Designing a minibinder against a divalent cation tolerance protein

How can a small protein grip a surface where acidic side chains lie beside nonpolar ones? Carboxylates are costly to take out of water unless they find a partner, while nonpolar groups need a close fit. Our site, on the divalent cation tolerance protein from Desulfocapsaceae, poses both problems. All structures and binding outcomes here are computational predictions, not measurements.

Target sequence: MEEPILISTTFERQEHAEELANSLLKRRLVACAQIQGPIKSMYWWKDSIAESVEFVLTVKTFGELYSEVEATVLAEHPYDVPEIIAEPIVHVSAGYLAWMQGEIRG

Starting binder: PPPKETVEDWSPADRALDKELARKAHAQSRRGELDPAAMRAEIRRRTRGSNPRVLAKLLRIVAALERAQAIRRARERGAGRSRSRRR

Structure prediction before any mutation:
């Protein structure tokens, strides 16, 4: 498996985040899904700063699975163009890494 | 985050078509049977007259699935056999 990564995406509603998290876990594409929120999102939209309340889904998986996670998120996310960002996990304890490896598509 | 237009605003027919074609492409990719050109052609044909965002979304999905399938195939051809040569 390639390096461990985090992938994050955001939702307007917590239940949407839960539904996608459940889908990714059941497919064994991710080992862990954590949902945070509510958060305040601020961003440029039509020459103004827009604000919204959102929930963040963060999943732990491996780089080789990024594109399959992306495809699942694109297919199942309620937003037309959802935020999908991956970050490397630069360090992880050996026991936690072994657990992640054991839970993902074996 | 980008503009928040949602698929919930699409017609029931467009939502159903989106789900059907996305699931079909996913299934083909998981079996290693996705032909991206053929799938794109089918999507373009079947989404004529739909909200143009349906086509755009489905094409992004196919691109991601194409990459996922290519990565799986490369792993299966790799030097060491892990558990990948079981199926």
């Amino acid at each position: 498996m390639e390096e461990p990564i985090l992938i994050s995406t955001t939702f307007e509603r917590q239940e949407h985040a839960e539904e996608l998290a459940n889908s990714l876990l059941k497919r064994r594409l991710v080992a862990c899904a954590q949902i945070q929120g509510p958060i305040k999102s601020m961003y440029w939209w039509k020459d103004s700063i827009a604000e919204s309340v959102e929930f963040v889904l963060t999943v732990k998986t491996f780089g080789e699975l990024y594109s399959e996670v992306e495809a699942t998120v694109l297919a199942e996310h309620p937003y037309d163009v959802p935020e999908i960002i991956a970050e490397p996990i630069v360090h992880v304890s050996a026991g936690y890494l072994a657990w992640m490896q054991g839970e993902i598509r074996g | 985050p980008p503009p928040k237009e949602t698929v919930e605003d699409w017609s029931p027919a467009d939502r159903a078509l989106d789900k059907e074609l996305a699931r079909k492409a996913h299934a083909q990719s998981r079996r290693g049977e996705l032909d991206p050109a053929a799938m794109r052609a089918e999507i373009r044909r079947r989404t004529r007259g739909s909200n143009p965002r349906v086509l755009a979304k489905l094409l992004r999905i196919v691109a991601a699935l194409e990459r996922a399938q290519a990565i799986r195939r490369a792993r299966e051809r790799g030097a060491g056999r892990s558990r990948s040569r079981r199926r």

The binder's third helix lies along a target helix. Binder Ile61, Ala64 and Leu65 cover target Ala71, Leu74 and Ala75, while binder arginines pair with target Glu64, Glu68, Glu70 and, in a loop, Asp80. His26 reaches in from the binder's first helix, and the binder's N-terminal loop makes backbone hydrogen bonds with target Pro78 and Asp80. Every change is made to the binder, and each round is compared with the baseline, the best design so far.

Round 1. With tryptophan in place of Pro1, isoleucine in place of Pro2 and tyrosine in place of Arg67, the design ranks worse. In the baseline, the two loop prolines rest against target Ser41, Tyr43 and Val81, and the arginine forms a salt bridge with target Glu70. The variant cannot be placed reliably on the target, so its contacts offer no explanation.

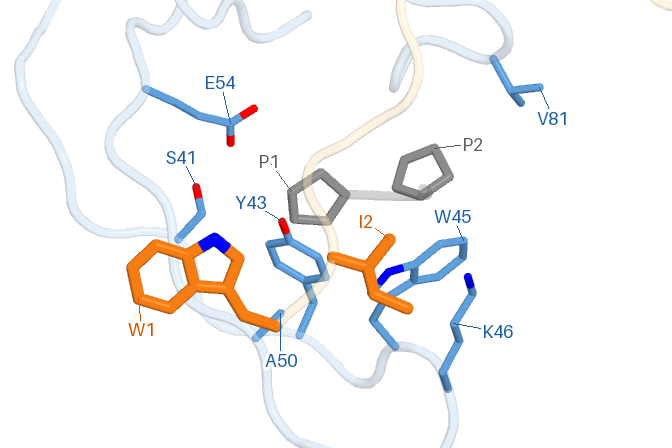
Tryptophan in place of Pro1 and isoleucine in place of Pro2, overlaid on the baseline pose, with old side chains gray, new ones orange and target residues, including Tyr43 and Val81, blue. Throughout, dashed lines are the polar contacts of just the one model drawn; only those that persist from model to model count as bonds in the text.

Round 2. Asparagine in place of Pro2, glutamine in place of Arg30 and glutamate in place of Arg75 leave predicted affinity about the same. Binder position 2 shifts from target Val81 to Trp45. Glutamine removes a positive charge near target Arg27, whereas glutamate turns a salt bridge with target Glu64 into a meeting of like charges. The effects may cancel, or each may be small.

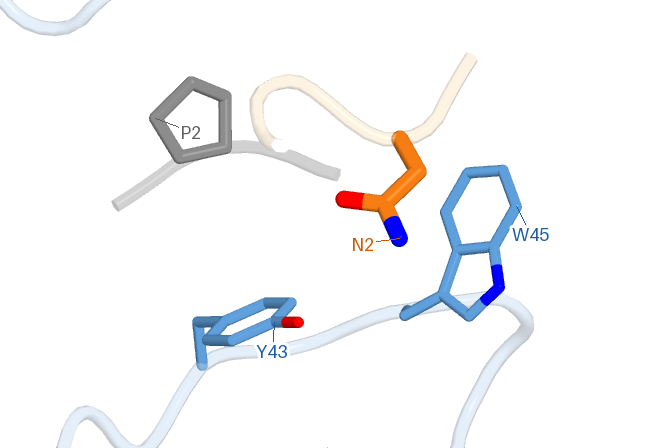
Asparagine in place of Pro2 near target Tyr43 and Trp45, with the baseline overlaid on the new pose.

Round 3. Next come tyrosine in place of Ala22, glutamate in place of Arg30 and histidine in place of Arg67, and the ranking hardly moves. From the first helix, tyrosine hydrogen-bonds to target Arg27 and touches Ala75, but the glutamate lies near target Glu68. Histidine exchanges the salt bridge to target Glu70 for a hydrogen bond to target Ser67, and binder His26 loses its packing. New contacts need not add up to a gain.

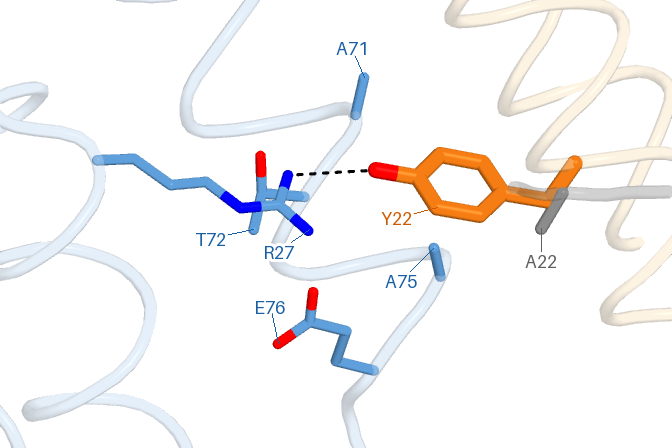
Tyrosine in place of Ala22, with target Arg27, Thr72 and Ala75.

Round 4. Tyrosine in place of Ala64 makes predicted affinity far lower. The alanine's methyl group, on the third helix, sits against target Glu70 and Ala71, and the variant has no dependable pose. The likely reason is that the two helices approach too closely here to admit an aromatic ring.

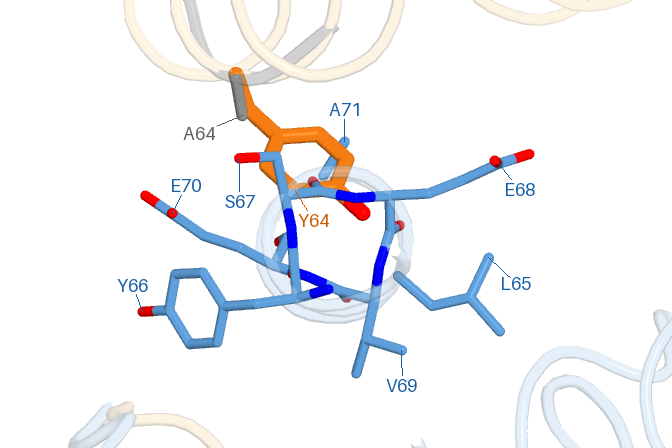
Tyrosine in place of Ala64, overlaid on the baseline pose beside target Ser67, Glu70 and Ala71.

Round 5. A design with tyrosine in place of Glu5, glutamate in place of Ala70 and leucine in place of Ala79 ranks about level with the baseline. Tyrosine removes a negative charge near target Asp80 and leans on target Trp45. The hydrogen bond to Asp80 survives, as it uses only backbone atoms. The other two positions, on the third helix, make no lasting contact with the target.

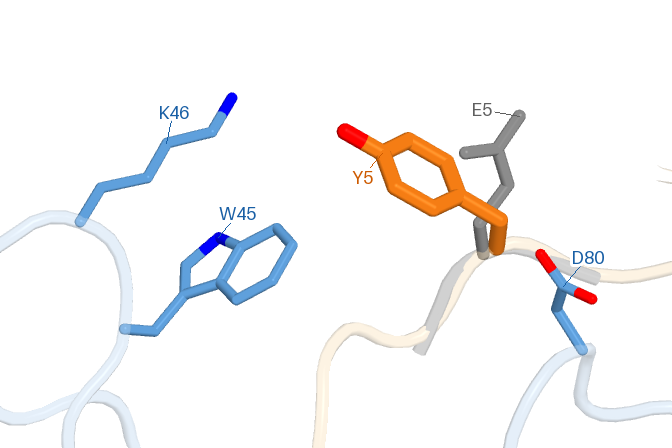
Tyrosine in place of Glu5, with target Trp45, Lys46 and Asp80.

Round 6. Aspartate in place of His26, tyrosine in place of Arg53 and glutamine in place of Arg72 rank far worse together. The histidine lies against target Ala71 and Thr72, and the arginines pair with target Asp80 and Glu68. No reliable pose emerges for the variant. Removing two positive charges and adding a negative one plausibly suits this acidic surface poorly, but no single change can be blamed.

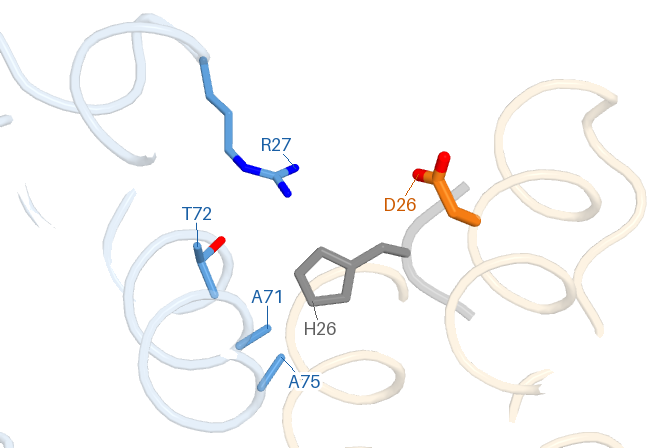
Aspartate in place of His26, overlaid on the baseline pose near target Arg27, Ala71 and Thr72.

Round 7. Predicted affinity is essentially unchanged with serine in place of Arg86. Neither side chain, in the binder's C-terminal tail, holds a contact with the target. Binder Pro1 picks up a contact with target Glu54, to no evident benefit.

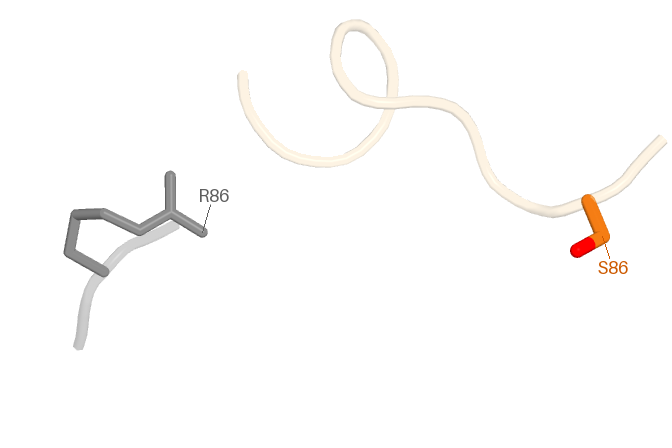
Serine in place of Arg86, with the baseline overlaid on the new pose and no target residue near enough to draw.

Round 8. With tyrosine in place of Lys4 and arginine in place of Ile61, predicted affinity is far lower. The loop lysine only grazes target Tyr43 and Ser52, whereas the isoleucine nestles against target Leu74 and Ala75. Putting a charge on that nonpolar patch is the likelier cause, although the changes come together and the variant's placement is uncertain.

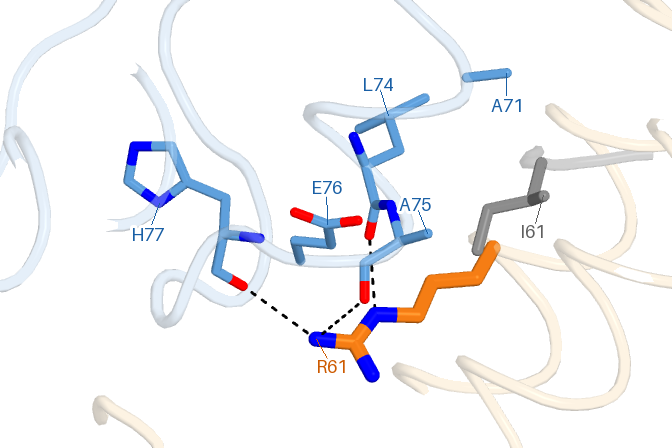
Arginine in place of Ile61, with target Ala71, Leu74 and Ala75.

Round 9. Isoleucine in place of Val7 and leucine in place of Arg60 leave the ranking about where it is. Isoleucine keeps the backbone hydrogen bond to target Pro78, though not the packing. Leucine gives up both a salt bridge and a hydrogen bond to target Asp80 and merely brushes target Leu74. Perhaps binder Arg53, which also pairs with Asp80, is partner enough.

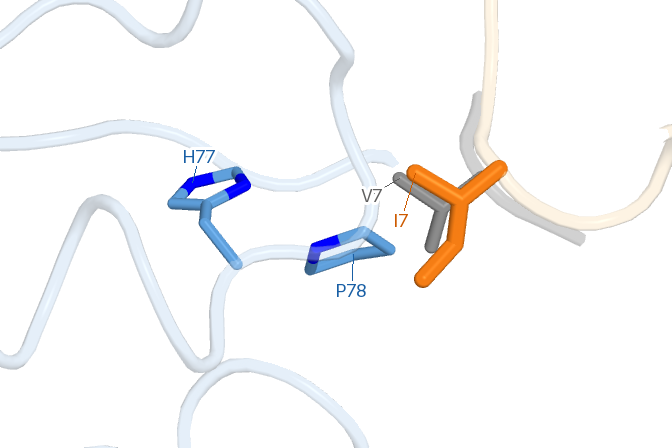
Isoleucine in place of Val7, beside target His77 and Pro78.

Round 10. Phenylalanine in place of His26 ranks better and becomes the baseline. The new ring keeps the contacts with target Ala71 and Thr72 and extends to target Ala75. Histidine has polar nitrogens that need hydrogen-bond partners, so a slightly larger, wholly nonpolar ring probably makes a better cover for these methyl-bearing residues. As the only change, it earns the credit.

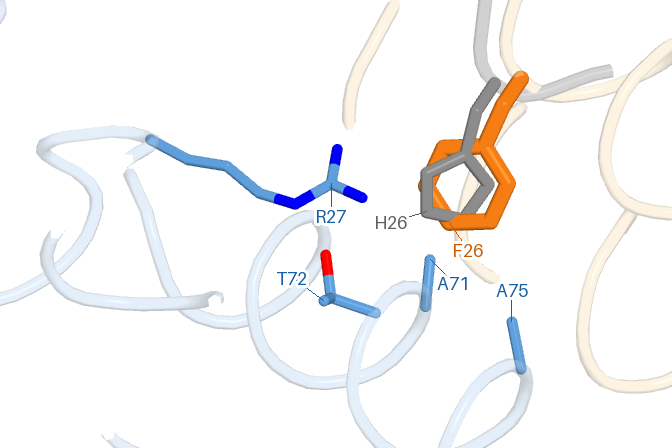
Phenylalanine in place of His26, with target Ala71, Thr72 and Ala75.

Round 11. Combining leucine in place of Ile61 with glutamine in place of Arg67 gives far lower predicted affinity. Leucine, branched one carbon farther out, touches target Ala71 and Ala75 but leaves Leu74. Glutamine rests on target Ser67, without arginine's hydrogen bond there or its salt bridge to target Glu70. Round 3 loses that bridge at no net cost, which casts suspicion on the leucine without isolating it.

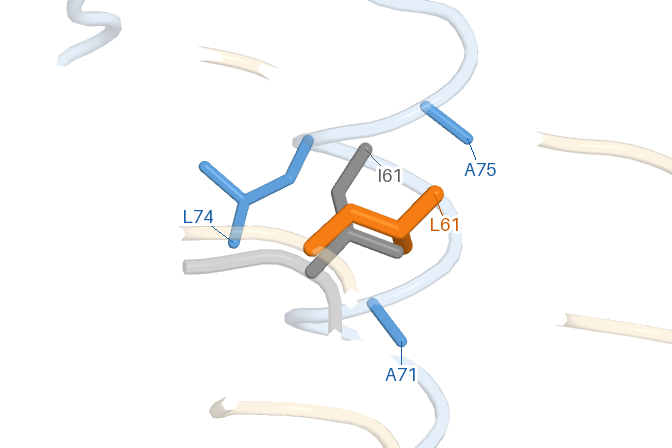
Leucine in place of Ile61, among target Ala71, Leu74 and Ala75.

Round 12. With alanine in place of Arg60, the design ranks about the same. The salt bridge and hydrogen bond to target Asp80 disappear again, leaving only a faint touch on target Leu74. This single change agrees with round 9: a salt bridge can contribute little, possibly because pairing only just repays the cost of taking both charges out of water.

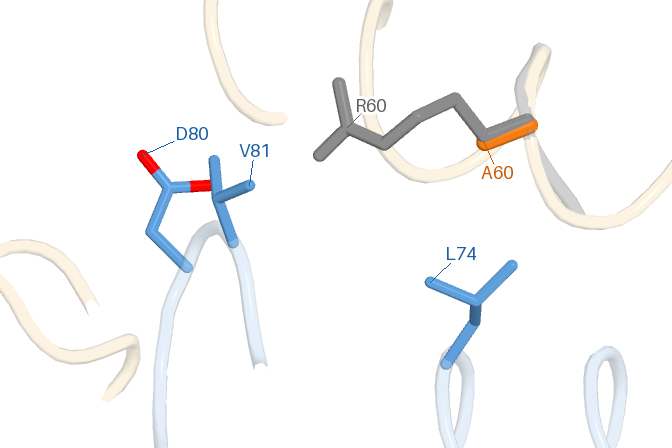
Alanine in place of Arg60, with target Leu74, Asp80 and Val81.

Round 13. Arginine in place of Pro1 and phenylalanine in place of Ser29 give higher predicted affinity, and both join the baseline. Where proline touches target Tyr43, arginine forms a salt bridge with target Glu54 and both hydrogen-bonds to and lies along target Tyr79. On the first helix, phenylalanine reaches target Glu68, presumably covering its methylene groups, where serine makes no steady contact. Either change, or both, could account for the gain.

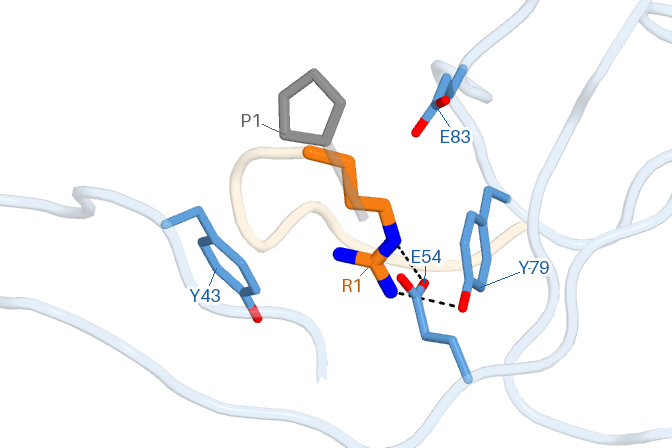
Arginine in place of Pro1, with target Tyr43, Glu54 and Tyr79.

Round 14. Glutamate in place of Phe26, together with leucine in place of Arg75, ranks worse. Glutamate gains a salt bridge to target Arg27, but abandons target Ala71, Thr72 and Ala75 and approaches the like charge of target Glu76. Leucine still touches target Glu64 but cannot pair with it, and binder Arg1 loses its bridge too. Given round 10, the missing ring is probably an important part of the cost.

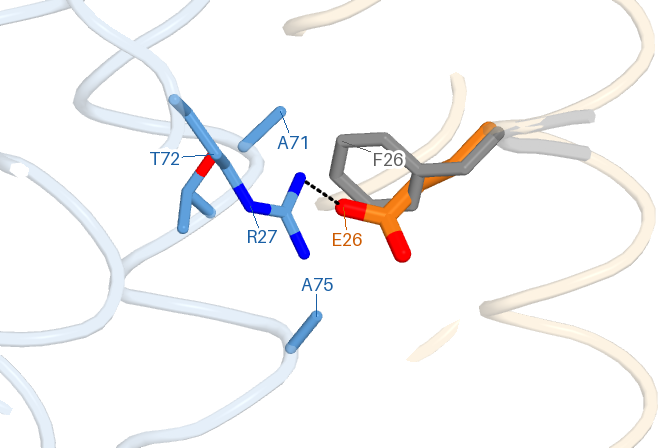
Glutamate in place of Phe26, with target Arg27, Ala71, Thr72 and Ala75.

Round 15. With arginine in place of Glu5, serine in place of Thr6 and aspartate in place of Arg30, the design ranks better, and all three are carried forward. Arginine keeps the backbone hydrogen bond to target Asp80 while removing a like charge beside it. Serine, like threonine, only skims the target loop. Aspartate trades a like charge near target Arg27 for one near target Glu68, and binder Lys4 takes over from Arg1 in packing against target Tyr79. Reduced repulsion may help, but similar charge changes in rounds 2, 3 and 5 bring no net gain, so the contacts leave the cause open.

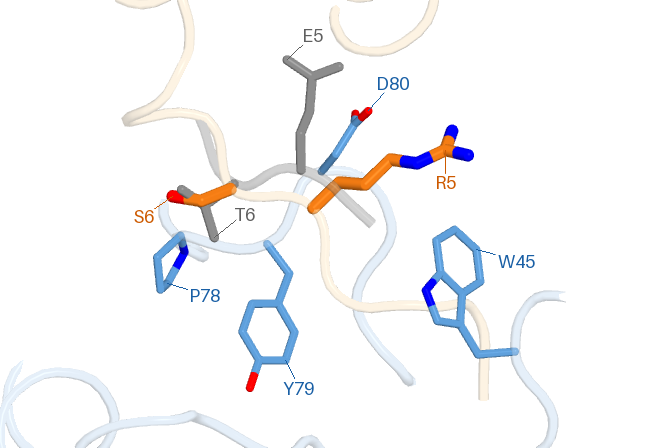
Arginine in place of Glu5 and serine in place of Thr6, with target Trp45, Pro78, Tyr79 and Asp80.

Round 16. Valine in place of Ala22, leucine in place of Met39 and alanine in place of Arg77 make little difference to predicted affinity. Valine firms up a marginal contact with target Ala75, while the other two positions, on the second and third helices, do not engage the target. As in round 3, extra contact from binder position 22 brings no evident reward.

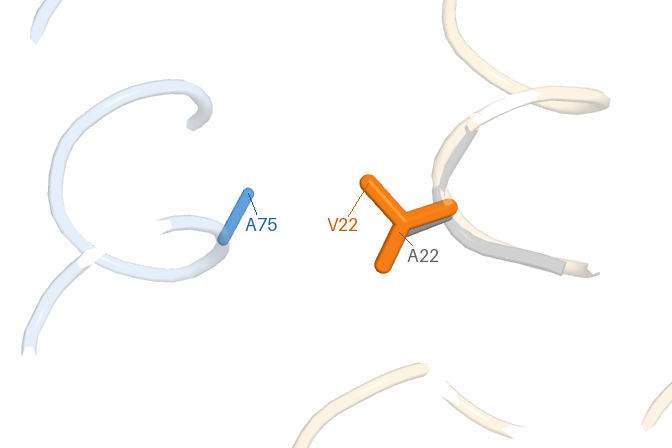
Valine in place of Ala22, next to target Ala75.

Round 17. With tyrosine in place of Arg5 and phenylalanine in place of Ile61, predicted affinity is lower. Tyrosine again meets target Trp45 and preserves the backbone bond to target Asp80. Phenylalanine, like leucine earlier, contacts target Ala71 and Ala75 but not Leu74, and binder Ile71 parts from target Glu64. The ring may unsettle the third helix, though losing Arg5 could also matter.

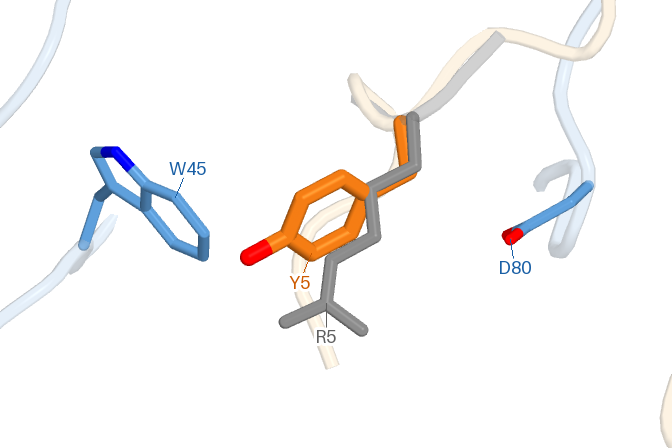
Tyrosine in place of Arg5, with target Trp45 and Asp80.

Round 18. Serine in place of Phe29 ranks worse, so the phenylalanine stays. Restoring the starting residue removes this position's contact with target Glu68. The reversal isolates one half of round 13: the ring contributes to predicted affinity, while the share of binder Arg1 remains unknown.

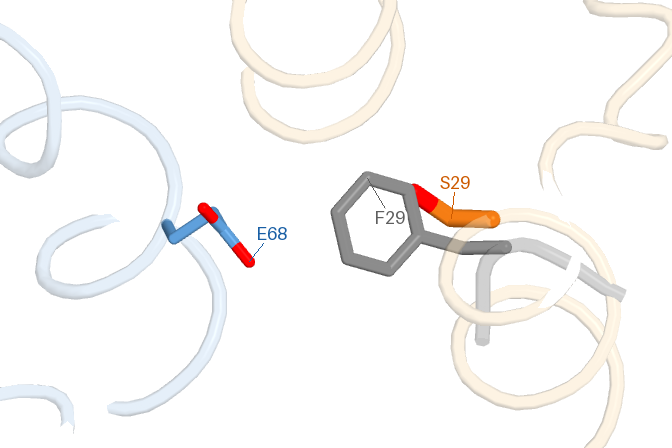
Serine in place of Phe29, near target Glu68.

The best design overall is the baseline set in round 15: RPPKRSVEDWSPADRALDKELARKAFAQFDRGELDPAAMRAEIRRRTRGSNPRVLAKLLRIVAALERAQAIRRARERGAGRSRSRRR

It ranks far better than the start, and its interface is predicted with confidence. Its new residues are Arg1, Arg5, Ser6, Phe26, Phe29 and Asp30.

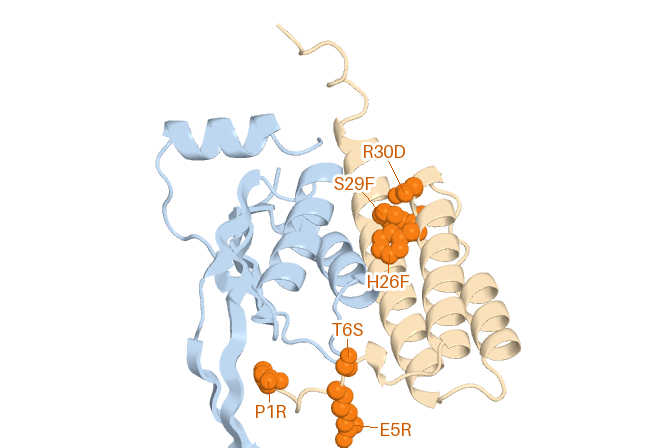
The whole final complex, with the target pale blue, the binder pale orange and side chains that differ from the start as orange spheres.

The predictions favor close nonpolar packing along the target helix. The clearest evidence is for binder Phe26, over target Ala71, Thr72 and Ala75, and binder Phe29, against target Glu68. On the binder's third helix, they favor a small side chain at position 64 and isoleucine at 61, reaching target Leu74. Every design replacing that isoleucine ranks worse, although each carries a second change.

Around this core, the favored design keeps binder Arg53, Arg67, Arg72 and Arg75 opposite target carboxylates, though none is tested alone and Arg60 appears dispensable. Binder positions 5 and 7 hold target Asp80 and Pro78 through backbone bonds that survive different side chains. Binder Arg1 rests on target Tyr43 in the final model, so its earlier salt bridge is not one to rely on. The predictions argue against bulk at binder position 64 and, less directly, against charge at 26 or 61 and against trading aromatic packing for a salt bridge.